# Designing a minibinder against a bacterial polyisoprenoid-binding protein

Target, a bacterial polyisoprenoid-binding protein: MSIAPDVRGVNVPLAGDYEIDPQHSMIGFVVRHLMVSKVRGRFNAFTGTLHVAGDPAESKVTVEIDLASIDTGSDQRDEHLRSADFFDVANDPTMNFTATGMAWSGDETGRVTGDLTLHGVTRPVTLDFEYLGAITDPMAGGTRVGFSAVGMLDREEFGLTYNATLDGGGVMIGKSISLELEVEALRES

Starting binder: MEREVSEEFYDKYFDLLKKIFEEGGKNGEDWFSEAFRIYRRYKKDPEMSDEEFLEKLKELLKRVENQ

Modelled complex:
């Protein structure tokens, strides 16, 4: 697919209800491991919706992430992350984000603060996003929008306090988790 | 497309972001958002060097540490 980029001007997405396209979206994270290494991961299964209102204060975001879908590129690490030592997927299978209101700061960027429920604990988390524009979806014919977003959270605020290397061994895993999100969503007619 | 960044550059950026967030205390998310605004300008400004960007983040961290 070839789409001419249009990055000019300040735009906001067309009001409406959008469904996140998990096949063209990425919910990723990065954490410092030991002294120099990083662990990059993603969650491969999720669903979500965006309600874009004319008044951004009335816009809504709802995302549900299947924690078992975690993928850090290591089967052993992923199994440990699913276990009771960390996410405890058997008892808390999903991570959920809900937000009302978007605060646009101009130049196609803004912030959204919502409630993240992770490991049975709910805390506010702020994401800084950029609206990347819209295209007519070449397959479905409807409006497809794109966003990128970033944030940072402290995993210990969610009770994820296990202190061991995910690759085996007793070493410190950083508590600050960088969130790196790329989202495409299709407008429902 | 936005500029490509090397793994070494990303490591320095990541460490500065982490410090800004952590040293910001109760205001960590707000300080992180400021760092992101600087990063966005860097991504869109071909005249800003990697070094200039990292120096701007170091200056921001200094402000965070002095609040």

All structures and binding outcomes here were computed, and none was checked by experiment.

## Glu22Asp

Glu22Asp, in the binder's first helix, was predicted to diminish binding sharply. Glu22 had rested against target Ser176 and hydrogen-bonded to it. Aspartate keeps the charge but is one carbon shorter, so reach may have mattered, although the variant could not be placed reliably enough to tell.

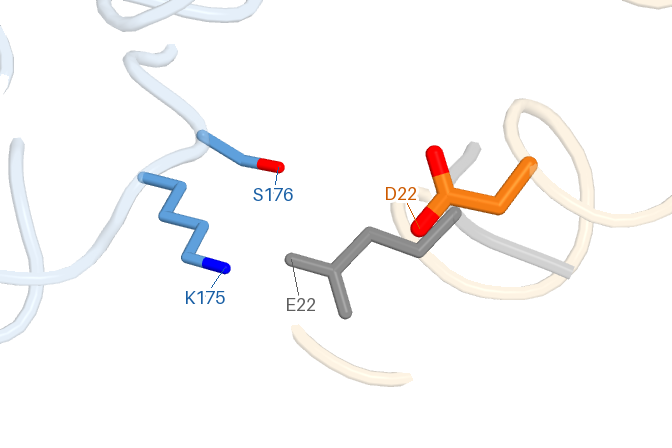
Glu22Asp near target Lys175 and Ser176, with the old side chain gray, the new one orange and target residues blue. Here and below, any dashes link polar atoms that lie close in one sampled model; only those that persist from model to model count as bonds in the text.

## Lys18Glu

Lys18Glu, also in the first helix, improved predicted binding. The lysine had leaned on target Ser176, whereas the glutamate formed a salt bridge with target Arg32, so a negative charge probably suited this spot better. Binder Asp15 gained a salt bridge to target Lys38, while binder Tyr10 and Phe14 lost some packing. The substitution was carried forward.

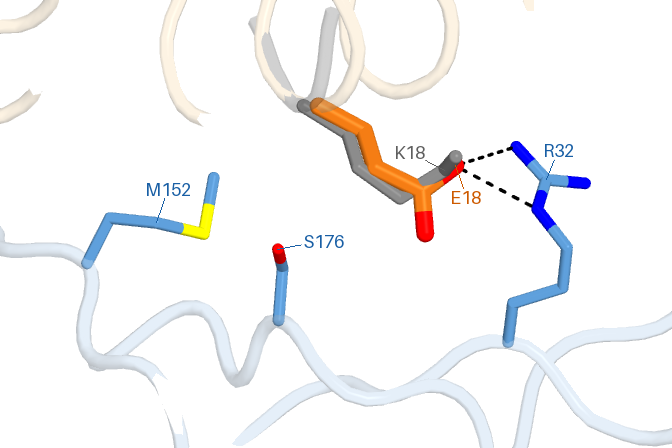
Lys18Glu with target Arg32, Met152 and Ser176.

## Phe36Trp

Phe36Trp, in the second helix, brought a large predicted gain. Tryptophan kept the phenylalanine's contacts with target Asp128 and Val150 and extended to Thr109, suggesting that its larger ring covered this strand surface more fully. Binder Phe14 also regained contact with target Val31. This variant became the best design so far.

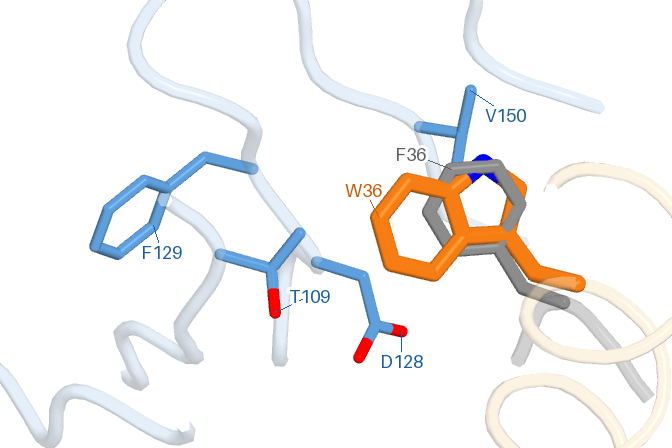
Phe36Trp with target Thr109, Asp128, Phe129 and Val150.

## Glu29Leu

Predicted binding was greatly reduced by Glu29Leu, in the second helix. Glu29 had hydrogen-bonded to the backbone and side chain of target Thr126, while leucine only grazed Arg111, Thr126 and Met152. Binder Trp36 and Arg40 also lost contact with target Thr109. A branched, nonpolar side chain may have fitted this largely polar spot poorly.

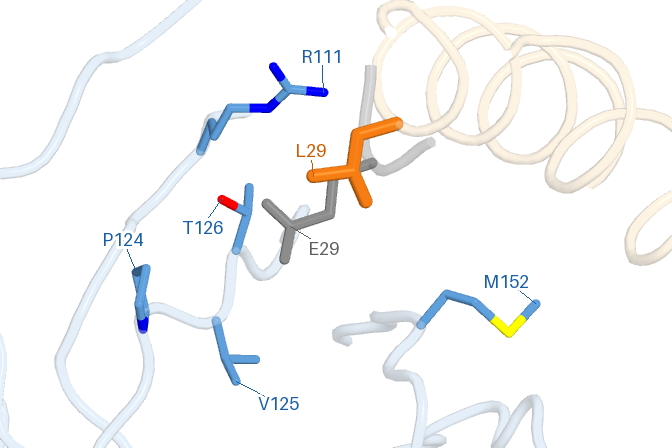
Glu29Leu with target Arg111, Pro124, Val125, Thr126 and Met152.

## Leu17Met

Leu17Met, in the first helix, left predicted binding essentially unchanged. Both hydrophobic side chains merely brushed target Met152, and small packing gains along the binder's second helix brought no clear benefit. Leu17 was retained.

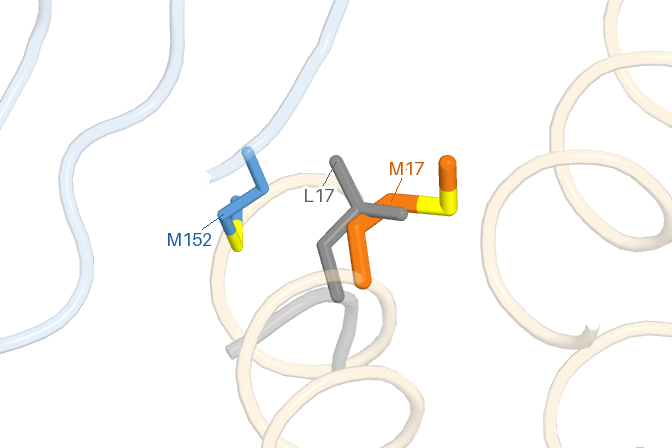
Leu17Met beside target Met152.

## Glu29Ser

With Glu29Ser, predicted binding held about steady, and the glutamate stayed. Serine gave up the hydrogen bonds to target Thr126 and made only glancing contacts, much as leucine had. Those bonds therefore seemed dispensable, and leucine's penalty more likely came from its shape or nonpolar character.

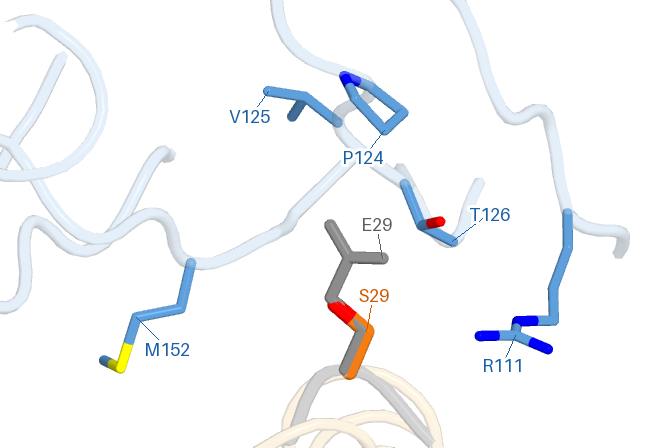
Glu29Ser with target Arg111, Pro124, Val125, Thr126 and Met152.

## Glu22Pro

Glu22Pro caused a large predicted loss. Proline had no lasting contact with the target, so the hydrogen bond to Ser176 disappeared. Binder Phe21 also left target Ser176, and binder Glu29 loosened its hold on target Thr126. Proline may have distorted the helix, but together with the aspartate result, this suggested a need for glutamate's polar reach.

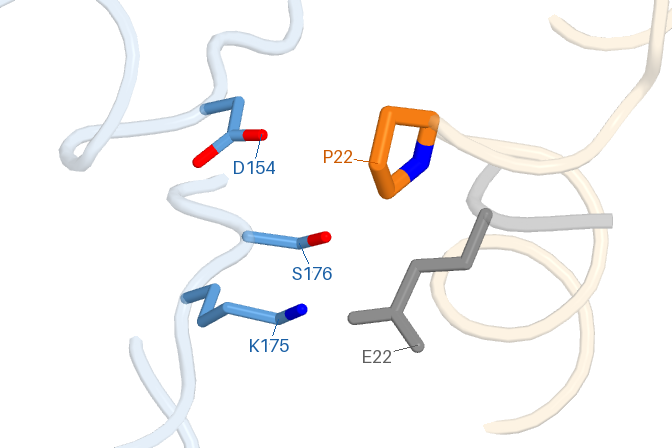
Glu22Pro with target Asp154, Lys175 and Ser176.

## Phe14Tyr

Phe14Tyr, in the first helix, was predicted to diminish binding. Phenylalanine had lain against target Val30, Val31, Lys38 and Ser178. Tyrosine traded Val31 for Arg32 and added hydrogen bonds to Ser178 and the backbones of Val30 and Ser176.

Elsewhere, binder Tyr10 lost target Arg40 and Glu180, with binder Ser6 and Glu7 engaging Glu180 instead, and binder Asp15 lost its salt bridge to target Lys38. Accommodating the hydroxyl may have cost more than its bonds returned.

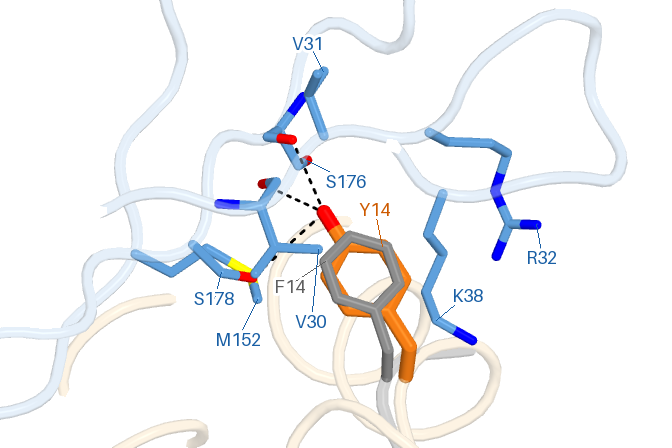
Phe14Tyr with target Val30, Val31, Arg32, Lys38, Ser176 and Ser178.

## Tyr10Trp

Tyr10Trp, a turn earlier in that helix, reduced predicted binding. Tryptophan still lay against target Arg40 and added contact with Val30, but lacked the tyrosine's hydrogen bond to Glu180. The extra ring surface apparently could not replace a well-placed hydroxyl.

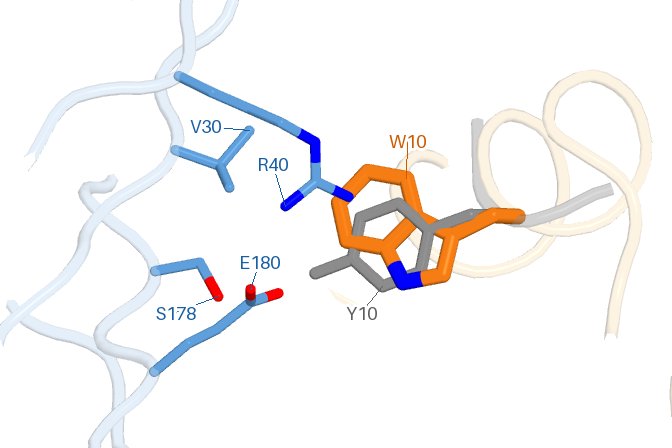
Tyr10Trp with target Val30, Arg40, Ser178 and Glu180.

## Glu29Arg

A predicted loss followed Glu29Arg. Arginine rested against target Pro124 and Thr126 without the glutamate's hydrogen bonds. Since serine had managed without them, the likelier problem was bulk, or a positive charge near target Arg111.

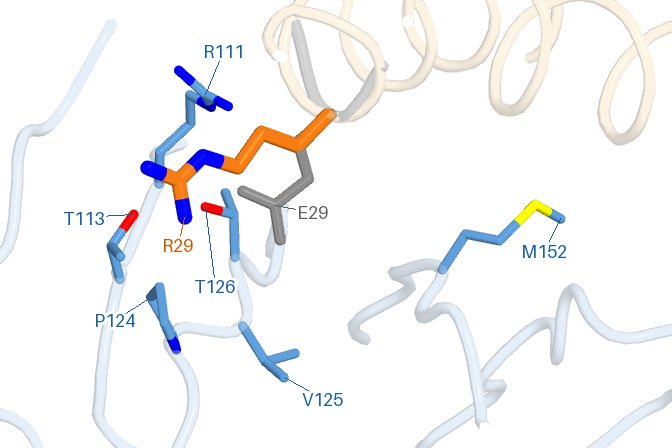
Glu29Arg with target Arg111, Pro124, Val125, Thr126 and Met152.

## Arg40Phe

Predicted binding fell with Arg40Phe, in the binder's second helix. The arginine had contacted target Thr109, hydrogen-bonded to the backbone of Asp107 and formed a salt bridge with Glu130. Phenylalanine touched Thr109 and Glu130 but could supply neither polar interaction, probably making it a poorer match for this acidic patch.

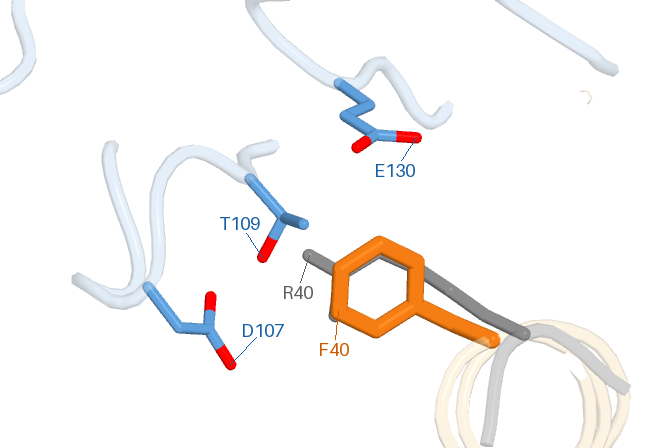
Binder Arg40Phe with target Asp107, Thr109 and Glu130.

## Trp31Phe

Trp31Phe, in the second helix, made no appreciable difference to predicted binding and was not adopted. Neither ring was in sustained contact with the target, which plausibly explained the tolerance. Binder Trp36 picked up a contact with target Glu130, to no evident effect.

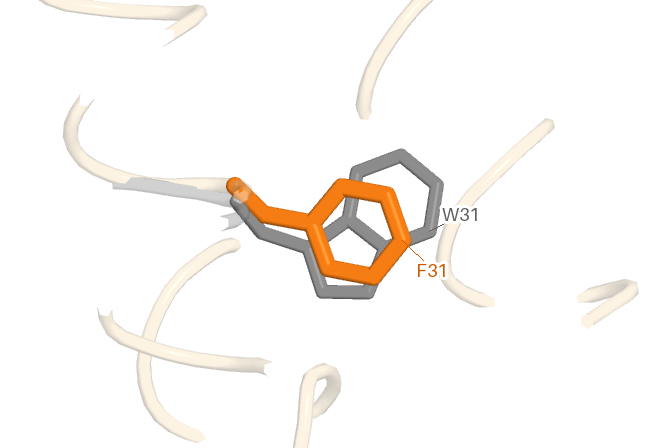
Trp31Phe, with no target residue close enough to be drawn.

## Arg40Pro

Arg40Pro was predicted to diminish binding greatly. Proline lost the arginine's interactions and only skimmed target Glu130, while binder Glu29 lost its hydrogen bond to the side chain of target Thr126. Unlike phenylalanine, proline preserved little packing and lacks the backbone NH that a helix uses, which could explain the heavier penalty.

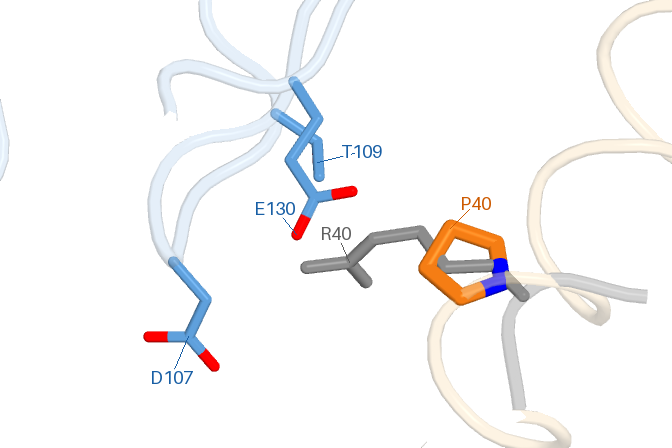
Binder Arg40Pro with target Asp107, Thr109 and Glu130.

## Trp36Leu

Trp36Leu produced a large predicted loss. Leucine kept target Asp128 and Val150 but no longer reached Thr109. In the first helix, binder Tyr10 lost target Arg40 and Glu180, and binder Asp15 lost target Lys38, while binder Glu7 and Asp11 engaged target Arg40. The smaller side chain may have let the whole binder settle differently.

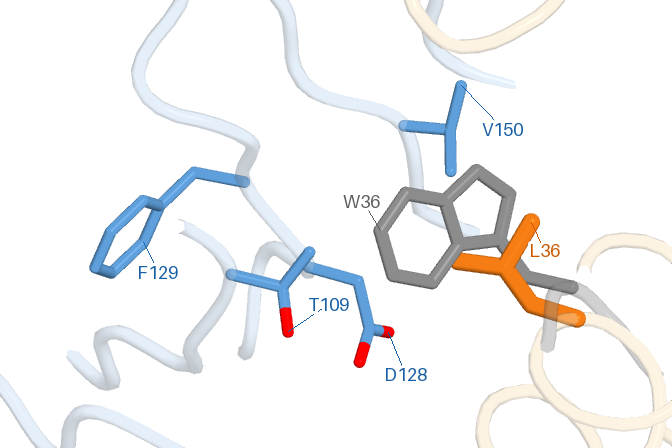
Trp36Leu with target Thr109, Asp128, Phe129 and Val150.

## Phe32Trp

With Phe32Trp, in the second helix, predicted binding dropped steeply. Tryptophan retained the phenylalanine's contacts with target Val150, Gly151 and Met152 and added Asp128, but binder Glu29 partly disengaged from target Thr126. As serine had been tolerated at position 29, that shift was probably a symptom of crowding, with tryptophan too large for a site that phenylalanine already filled.

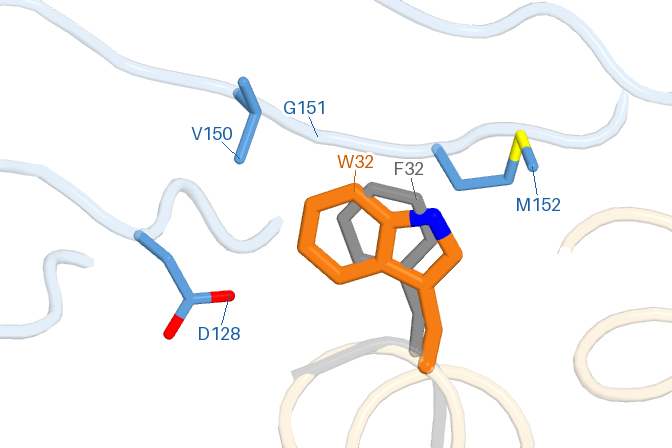
Phe32Trp with target Asp128, Val150, Gly151 and Met152.

## Trp36Met

Predicted binding was much reduced by Trp36Met. Methionine held on to target Val150 but gave up Thr109 and Asp128. Set beside phenylalanine and leucine, this suggested that hydrophobicity alone was insufficient and that the site favored tryptophan's broad, flat ring.

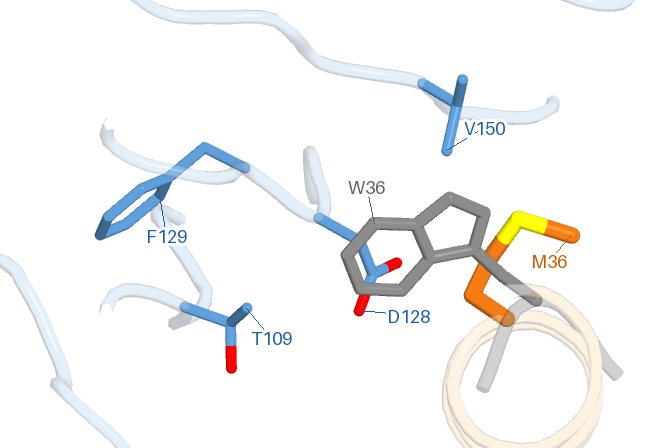
Trp36Met with target Thr109, Asp128, Phe129 and Val150.

## Ser33Met

Ser33Met, in the second helix, led to a large predicted loss. Serine had hydrogen-bonded to target Arg111 and Asp128, whereas methionine simply pressed against them. Binder Phe21 also lost target Leu153 and Ser176, and binder Glu22 sat less closely against target Ser176. A small hydroxyl probably suited this charged pair better than a long nonpolar chain.

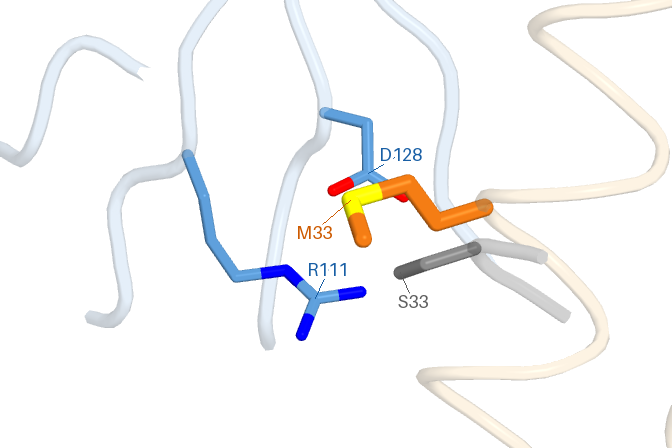
Ser33Met with target Arg111 and Asp128.

## The best design and what the target wants

The best design overall carried Lys18Glu and Phe36Trp. Its predicted binding was far better than that of the starting binder, and its interface was modelled with confidence.

Final binder: MEREVSEEFYDKYFDLLEKIFEEGGKNGEDWFSEAWRIYRRYKKDPEMSDEEFLEKLKELLKRVENQ

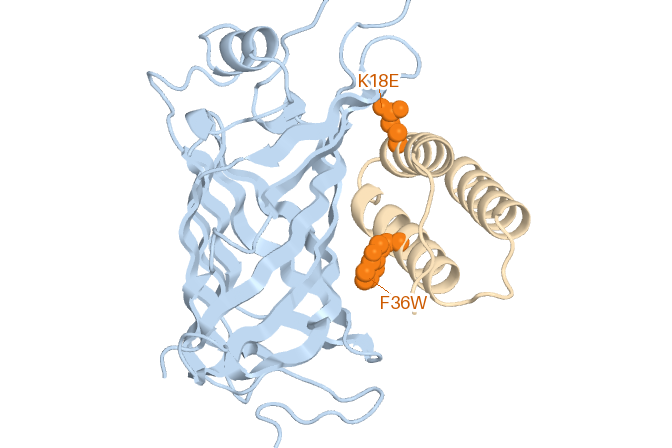
The final complex, with the target pale blue, the binder pale orange and the substituted side chains Glu18 and Trp36 as orange spheres.

The predictions favored aromatic side chains on the target's strands, each matched to its site: tryptophan at binder position 36 across Thr109, Asp128 and Val150, phenylalanine at 32 over Val150 to Met152, phenylalanine at 14 by Val30 and Val31, and tyrosine at 10 to reach Glu180. Binder Phe21 also covered target Met152 and Leu153, though it was never varied.

Around these, the predictions favored complementary polar groups: glutamate at binder position 18 for target Arg32, glutamate at 22 for Ser176, serine at 33 for Arg111 and Asp128, and arginine at 40 for Asp107 and Glu130. Position 29 accepted glutamate or serine, and positions 17 and 31 tolerated the conservative substitutions tried.

The predictions argued against proline at binder positions 22 and 40, a shorter acid at 22, smaller side chains at 36, larger ones at 10, 14 and 32, nonpolar replacements at 29, 33 and 40, and a positive charge at 18 or 29.